Mutating a minibinder against a bacterial DUF4242 domain-containing protein

The target is a DUF4242 domain-containing protein from bacteria.

Target sequence: MANKKTYKKSQLNTYLIERNIPEAGKLSKDQLQGISEKSCNVLKTMGSGIEWIHSYVAENKVYCIYKAENEELILRHAKEGGFPADKITIVSNVIDPGTAKEK

Starting binder sequence: DALEREFLRELLDFYLRNGPDMPPADVLADPRLRALLARVAGIEDPAELERFFSYAKIFPLGRDEEGRPVYMVAVQFLDRGRRRSLAAILPARQ

Nothing here is measured: the structures are computed, and each effect on binding is a prediction drawn from the modelled interface.

Step 1. The starting binder receives p.Leu61Lys and p.Arg83Lys. Leu61, on its first strand, rests against target Gln31 and Ile35 and makes a backbone hydrogen bond to Gln31. Arg83, on its third strand, forms a salt bridge with target Glu71 and touches Leu75. The modelled interface deteriorates sharply, and both mutations are dropped. The variant cannot be placed reliably on the target. The likelier culprit is Lys61, which brings a charge to a hydrophobic contact, though the pair does not isolate it.

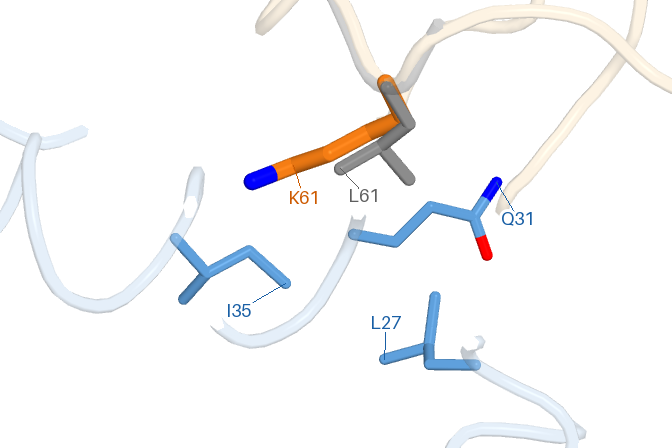
Binder p.Leu61Lys, laid onto the earlier design's pose, with the old side chain gray, the new one orange and target Leu27, Gln31 and Ile35 blue. Dashes in these pictures mark polar contacts in a single prediction; a bond that most other predictions lack is treated as absent in the text.

Step 2. The mutation p.Tyr55Phe removes the hydroxyl from a first-strand tyrosine that contacts target Lys79 and hydrogen-bonds to the backbone of Phe83. Computed binding goes up, making this the best design so far. The hydrogen bond is gone, but the ring now lies against target Ala78, Lys79 and Gly82. Without a hydroxyl to satisfy, it can probably settle more snugly at the end of that helix.

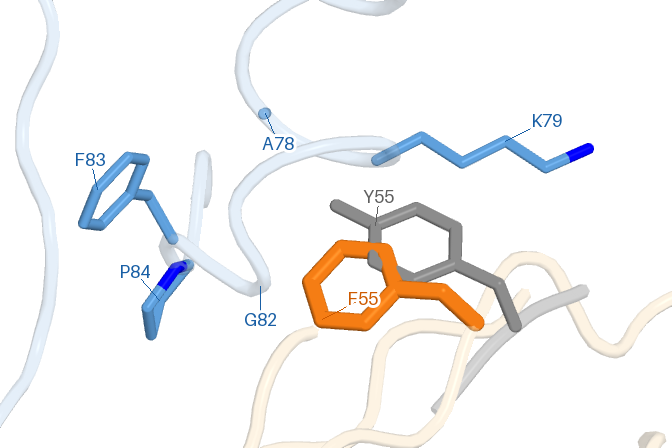
Binder p.Tyr55Phe beside target Ala78, Lys79, Gly82 and Phe83.

Step 3. Next come p.Pro23Thr, in a binder loop with no lasting target contact, and p.Phe59Asn, on the first strand, where the phenylalanine leans on target Ile35. The pair is predicted to be beneficial, and both are carried forward. Thr23 stays off the interface, while Asn59 hydrogen-bonds to target Lys38 and the backbone of Gly81. An amide linking these polar groups plausibly explains the gain, although neither mutation is tested alone.

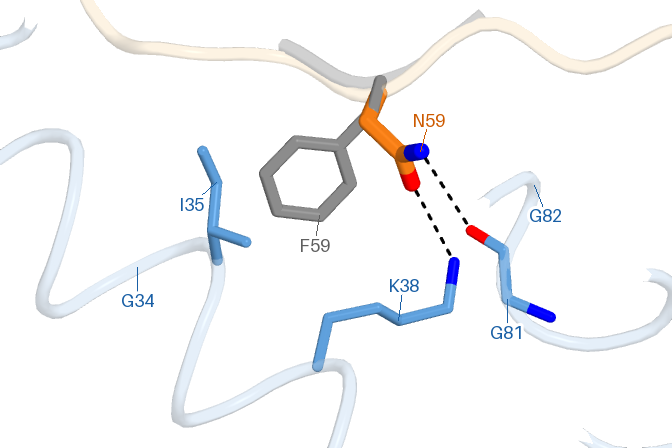
Binder p.Phe59Asn among target Gly34, Ile35, Lys38 and Gly81.

Step 4. Two first-strand mutations are combined, p.Asn59Asp and p.Leu61Phe. Asn59 links target Lys38 and Gly81, and Leu61 covers target Gln31 and Ile35. Computed binding goes down steeply, so neither is kept. No dependable binding arrangement emerges. Aspartate might attract the lysine, but its side chain cannot donate a hydrogen bond to a backbone carbonyl, and phenylalanine may fit poorly in the leucine's place. Either could be responsible.

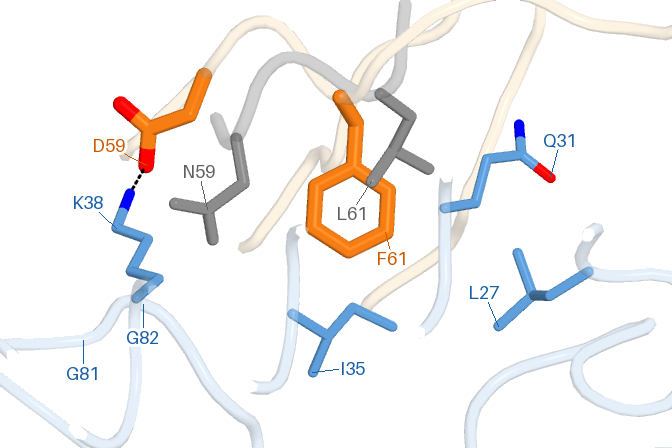
Binder p.Asn59Asp and p.Leu61Phe with target Gln31, Ile35, Lys38 and Gly81.

Step 5. On the third strand, p.Arg83Phe replaces the arginine that meets target Glu71 and Leu75, and p.Ala87Met enlarges an alanine touching target Ile21. This combination is predicted to be strongly deleterious and is discarded. The complex is too uncertain to read contacts from. Methionine may crowd a space suited to a methyl group, or binder position 83 may be a poor home for phenylalanine.

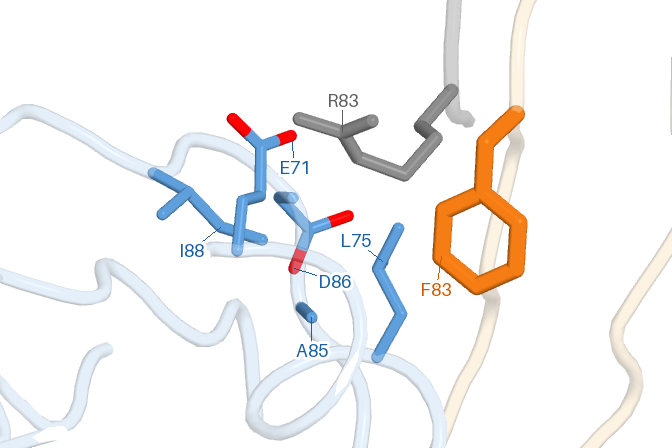
Binder p.Arg83Phe near target Glu71, Leu75, Asp86 and Ile88.

Step 6. Here p.Ser54Glu alters a first-strand serine that only grazes target Lys79, and p.Arg83Gln removes the charge paired with target Glu71. The predicted effect is neutral, and the best design so far stands. Glu54 hardly engages the lysine despite its opposite charge. Gln83 loses the salt bridge but still touches target Leu75, which suggests that the bridge is dispensable.

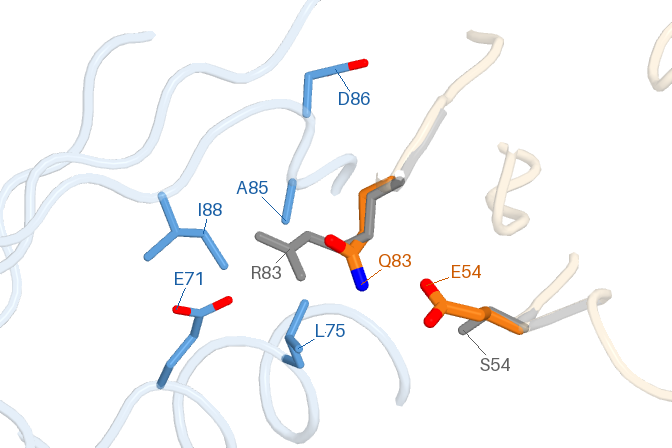
Binder p.Arg83Gln and p.Ser54Glu, shown with target Glu71, Leu75 and Asp86.

Step 7. The mutations are p.Gln76Ile and p.Arg83His. Gln76, on the binder's second strand, hydrogen-bonds to the backbone of target Ala85, while Arg83 reaches target Glu71 and Leu75. Computed binding is about the same, and the pair is not adopted. Ile76 meets target Ala78 and Lys79, and His83 keeps only Leu75. Binder Phe55 and Ala74 lose contacts, but binder Ser85 gains a hydrogen bond to the target's Ala85 backbone and binder Ala87 reaches Pro84. Gains and losses seem to cancel.

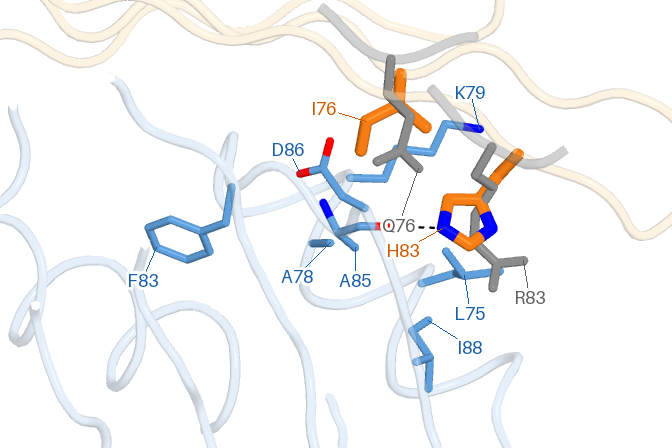
Binder p.Gln76Ile and p.Arg83His beside target Leu75, Ala78, Lys79 and Ala85.

Step 8. A single second-strand mutation, p.Met72Tyr, replaces a methionine nestled against target Ile21 and Phe83. The modelled interface deteriorates badly, and methionine stays. The tyrosine variant finds no convincing position on the target. A flexible, nonpolar chain can adapt to these hydrophobic loop residues, whereas a rigid ring with a polar tip probably cannot.

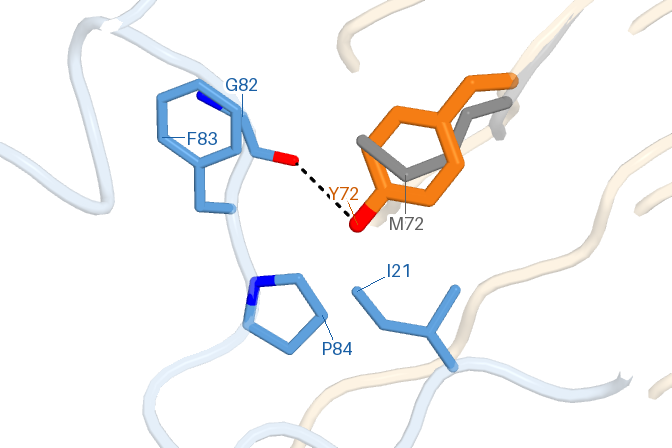
Binder p.Met72Tyr with target Ile21, Gly82, Phe83 and Pro84.

Step 9. With p.Ser54Ala, the binder serine at the edge of target Lys79 loses its hydroxyl. The change is predicted to be neutral and is not retained. Alanine brushes the lysine just as lightly, and a new hydrogen bond from binder Ser85 to target Asp86 brings no evident benefit. Together with step 6, this suggests that position 54 contributes little.

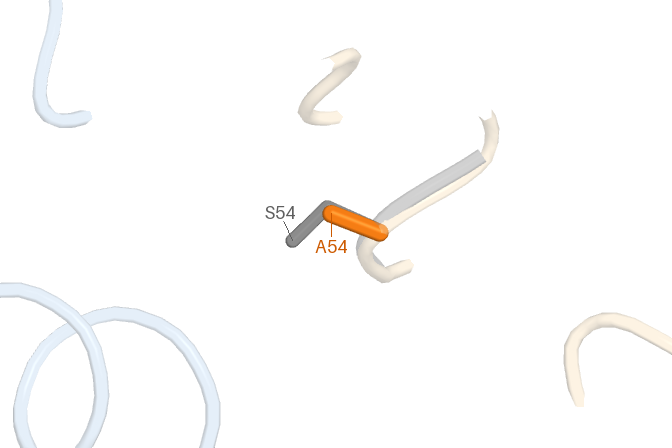
Binder p.Ser54Ala, with no target residue close enough to be drawn.

Step 10. The mutation p.Phe55Val puts a short, branched side chain in place of the ring spanning target Ala78, Lys79 and Gly82. Computed binding goes down, so Phe55 remains. Valine reaches only Lys79. Elsewhere, binder Ala74, Gln76 and Arg83 lose interactions with target Pro84, Ala85 and Glu71, respectively, while binder Ser85 and Ala87 gain some. Valine is probably too small to fill the site.

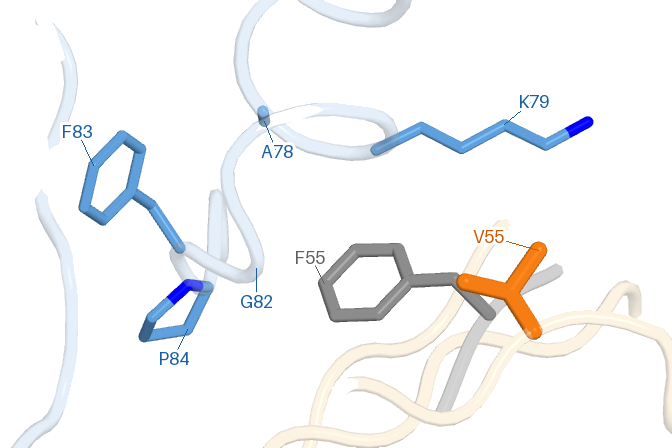
Binder p.Phe55Val next to target Ala78, Lys79 and Gly82.

Step 11. The same ring, lying across target Ala78, Lys79 and Gly82, is exchanged for a longer aliphatic side chain than valine in p.Phe55Leu. The mutation is predicted to be deleterious and is set aside. Leucine only skims Lys79, and the hydrogen bonds from binder Asn59 to target Lys38 and from binder Gln76 to target Ala85 disappear. Hydrophobicity alone seems insufficient here, and the ring's flat shape and reach probably matter.

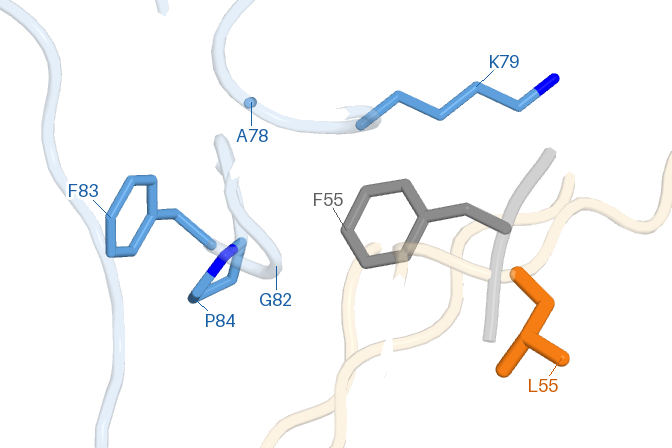
Binder p.Phe55Leu alongside target Ala78, Lys79 and Gly82.

Step 12. Both p.Ser85His and p.Ile89Met fall on the third strand. Ser85 touches target Pro84 and makes a backbone hydrogen bond to Asp86, while Ile89 sits against target Ile21 and Leu27. Computed binding is essentially unchanged, and neither is taken forward. His85 spreads over target Pro84, Ala85 and Asp86 and hydrogen-bonds to the Ala85 backbone, and Met89 adds target Glu23. Those gains may be offset as binder Phe55 leaves target Ala78 and Gly82 and binder Asn59 releases Lys38.

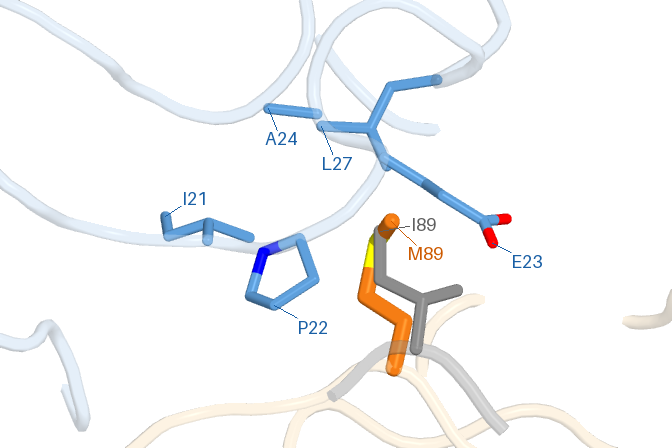
Binder p.Ile89Met near target Ile21, Glu23 and Leu27.

Step 13. Now p.Ile89Met, at the contact with target Ile21 and Leu27, is paired with p.Leu61Ala, which shortens the side chain on target Gln31 and Ile35. Computed binding goes down by a large margin, and the variant is rejected. Ala61 scarcely reaches Gln31, and Met89 holds only Leu27. Because Met89 is tolerated in step 12, the missing leucine is the likelier cause, though losing target Ile21 could add to it.

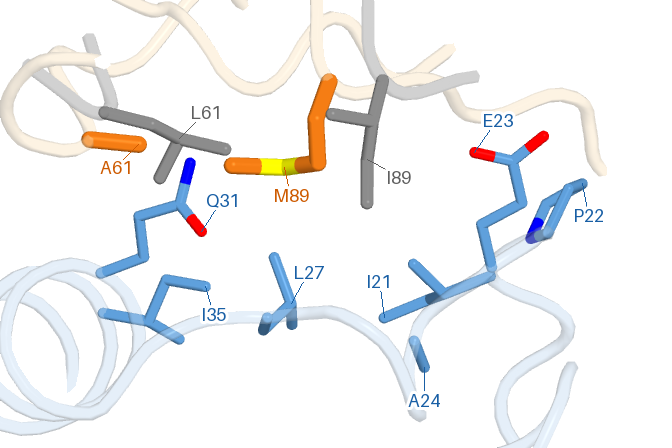
Binder p.Leu61Ala and p.Ile89Met with target Ile21, Leu27, Gln31 and Ile35.

Step 14. This step combines p.Pro69Glu, at a second-strand position with no persistent target contact, and p.Arg83Tyr, where arginine pairs with target Glu71 and touches Leu75. The modelled interface improves, and both join the best design so far. Glu69 remains uninvolved. Tyr83 hydrogen-bonds to target Glu71 and lies against Glu71, Leu75, Asp86 and Ile88, while binder Gln76 and Ser85 add interactions with target Ala85 and Asp86. The ring's broader coverage probably explains the gain, but a contribution from Glu69 cannot be excluded.

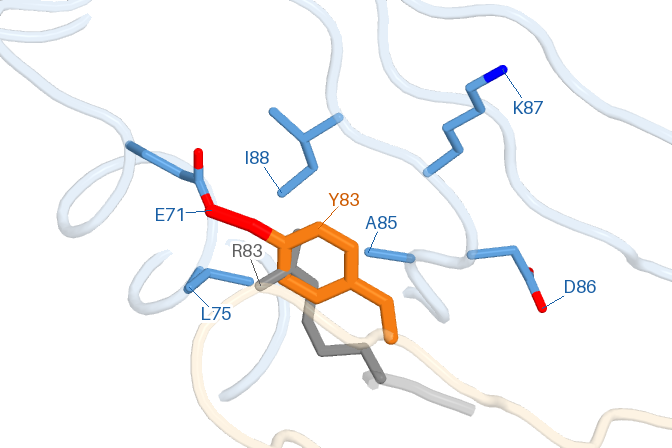
Binder p.Arg83Tyr among target Glu71, Leu75, Asp86 and Ile88.

Step 15. Two binder leucines become aromatic through p.Leu61Phe and p.Leu78Tyr. Leu61 contacts target Gln31 and Ile35, and Leu78, on the second strand, contacts target Leu75. The pair is predicted to be highly deleterious, so both leucines stay. Phe61 still finds partners, touching target Leu27 and Ile35 with a backbone hydrogen bond to Gln31. Tyr78 makes no stable contact, and binder Tyr83 loses its hydrogen bond to target Glu71 and its contact with Asp86. Disruption around target Leu75 may therefore matter as much as the change at position 61.

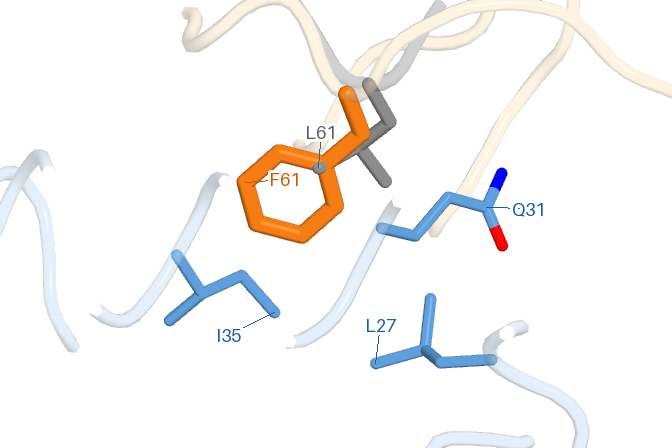
Binder p.Leu61Phe beside target Leu27, Gln31 and Ile35.

Step 16. With p.Leu61Glu, an acid replaces the leucine on target Gln31 and Ile35, while p.Ser85Phe replaces a serine that touches target Pro84 and hydrogen-bonds to Asp86. The modelled interface deteriorates greatly, and neither is kept. The binder shifts on the target. Glu61 touches Ile35 and bonds to Gln31 through its backbone, Phe85 covers target Leu75 and Pro84 through Asp86 without the serine's hydrogen bonds, and binder Phe55 and Ala74 lose contacts. A charge beside isoleucine, a ring that displaces the binder, or both could explain this.

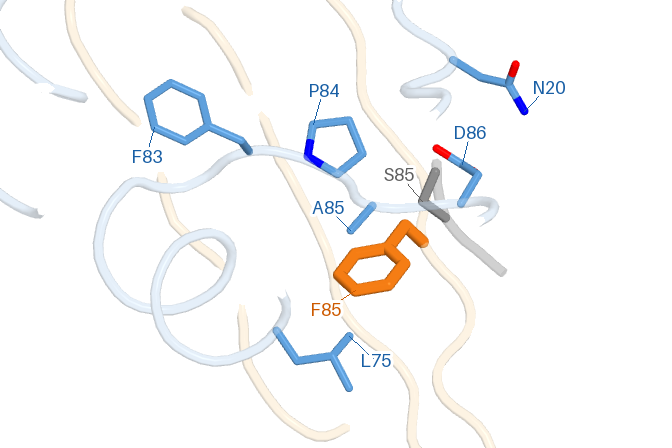
Binder p.Ser85Phe with target Leu75, Pro84, Ala85 and Asp86.

Step 17. The mutation p.Asn59Asp returns, this time with p.Leu61Thr, altering the amide bonded to target Lys38 and Gly81 and the leucine on target Gln31 and Ile35. Computed binding goes down sharply, and the best design so far is unchanged. There is no trustworthy placement, so contacts cannot explain the result. Threonine offers less hydrophobic surface and aspartate lacks the amide's donor, but their effects cannot be separated.

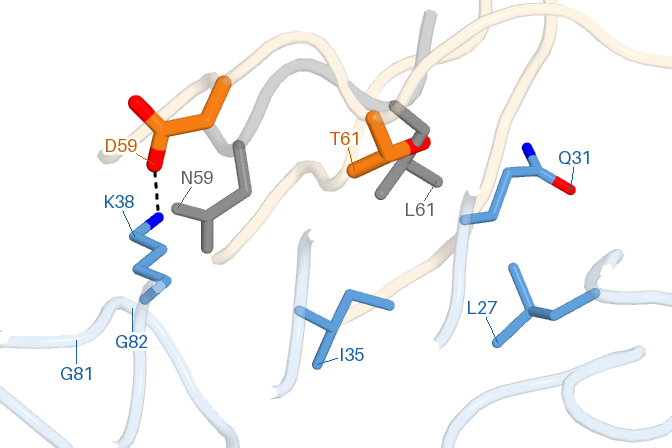
Binder p.Asn59Asp and p.Leu61Thr near target Gln31, Ile35, Lys38 and Gly81.

Step 18. Here p.Gln76Met replaces the glutamine bonded to the backbone of target Ala85, and p.Tyr83Leu replaces the tyrosine spanning target Glu71, Leu75, Asp86 and Ile88. The pair is predicted to be neutral and is not adopted. Met76 lightly brushes target Leu75 and Ala85. Leu83 gives up Glu71 but covers target Leu75, Ala85, Asp86 and Ile88, and binder Asn59 gains a hydrogen bond to the backbone of target Gly82. Coverage at position 83 may thus count for more than bonding to Glu71.

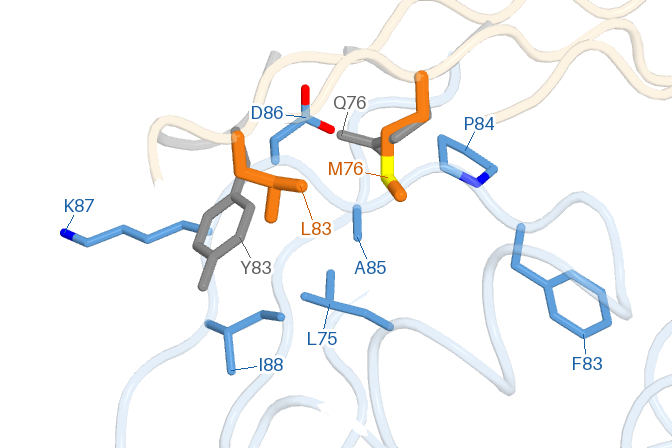
Binder p.Gln76Met and p.Tyr83Leu beside target Leu75, Ala85, Asp86 and Ile88.

The best design overall comes from step 14 and carries p.Pro23Thr, p.Tyr55Phe, p.Phe59Asn, p.Pro69Glu and p.Arg83Tyr. Its interface is confidently predicted, and its computed binding is far better than that of the starting binder.

Final binder sequence: DALEREFLRELLDFYLRNGPDMTPADVLADPRLRALLARVAGIEDPAELERFFSFAKINPLGRDEEGREVYMVAVQFLDRGRYRSLAAILPARQ

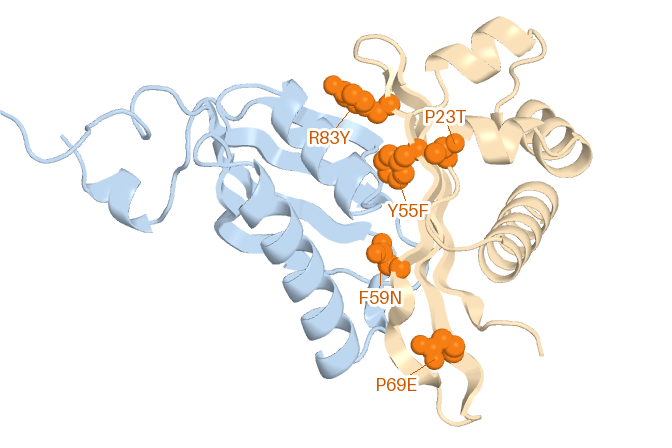
The whole final complex, with the target pale blue, the binder pale orange and side chains that differ from the start as orange spheres.

For this target, the predictions favor a three-stranded binder face that mixes well-fitted hydrophobic side chains with a few polar links. On the first strand, they favor phenylalanine at 55 against target Ala78, Lys79 and Gly82, asparagine at 59 between target Lys38 and Gly81, and leucine at 61 on target Gln31 and Ile35. Every variant that replaces Leu61 fares far worse, although each also carries a second mutation.

On the other strands, the predictions favor flexible methionine at 72 beside target Ile21, and a side chain at 83 that covers target Leu75, Asp86 and Ile88. Tyrosine does this, and leucine does about as well when paired with Met76. Binder Ala74, Leu78 and Ile89 supply further nonpolar contacts, while binder Gln76 and Ser85 hydrogen-bond to the target's Ala85 and Asp86 and appear to allow some substitution.

The clearest things to avoid are valine or leucine at binder position 55 and tyrosine at 72, each predicted to be deleterious on its own. Paired mutations also cast doubt on aspartate at 59, charged, small or aromatic residues at 61, tyrosine at 78, phenylalanine at 85, and phenylalanine at 83 together with methionine at 87. Extra contacts are no guarantee of better computed binding, especially when they come at the expense of those made by binder Phe55 and Asn59.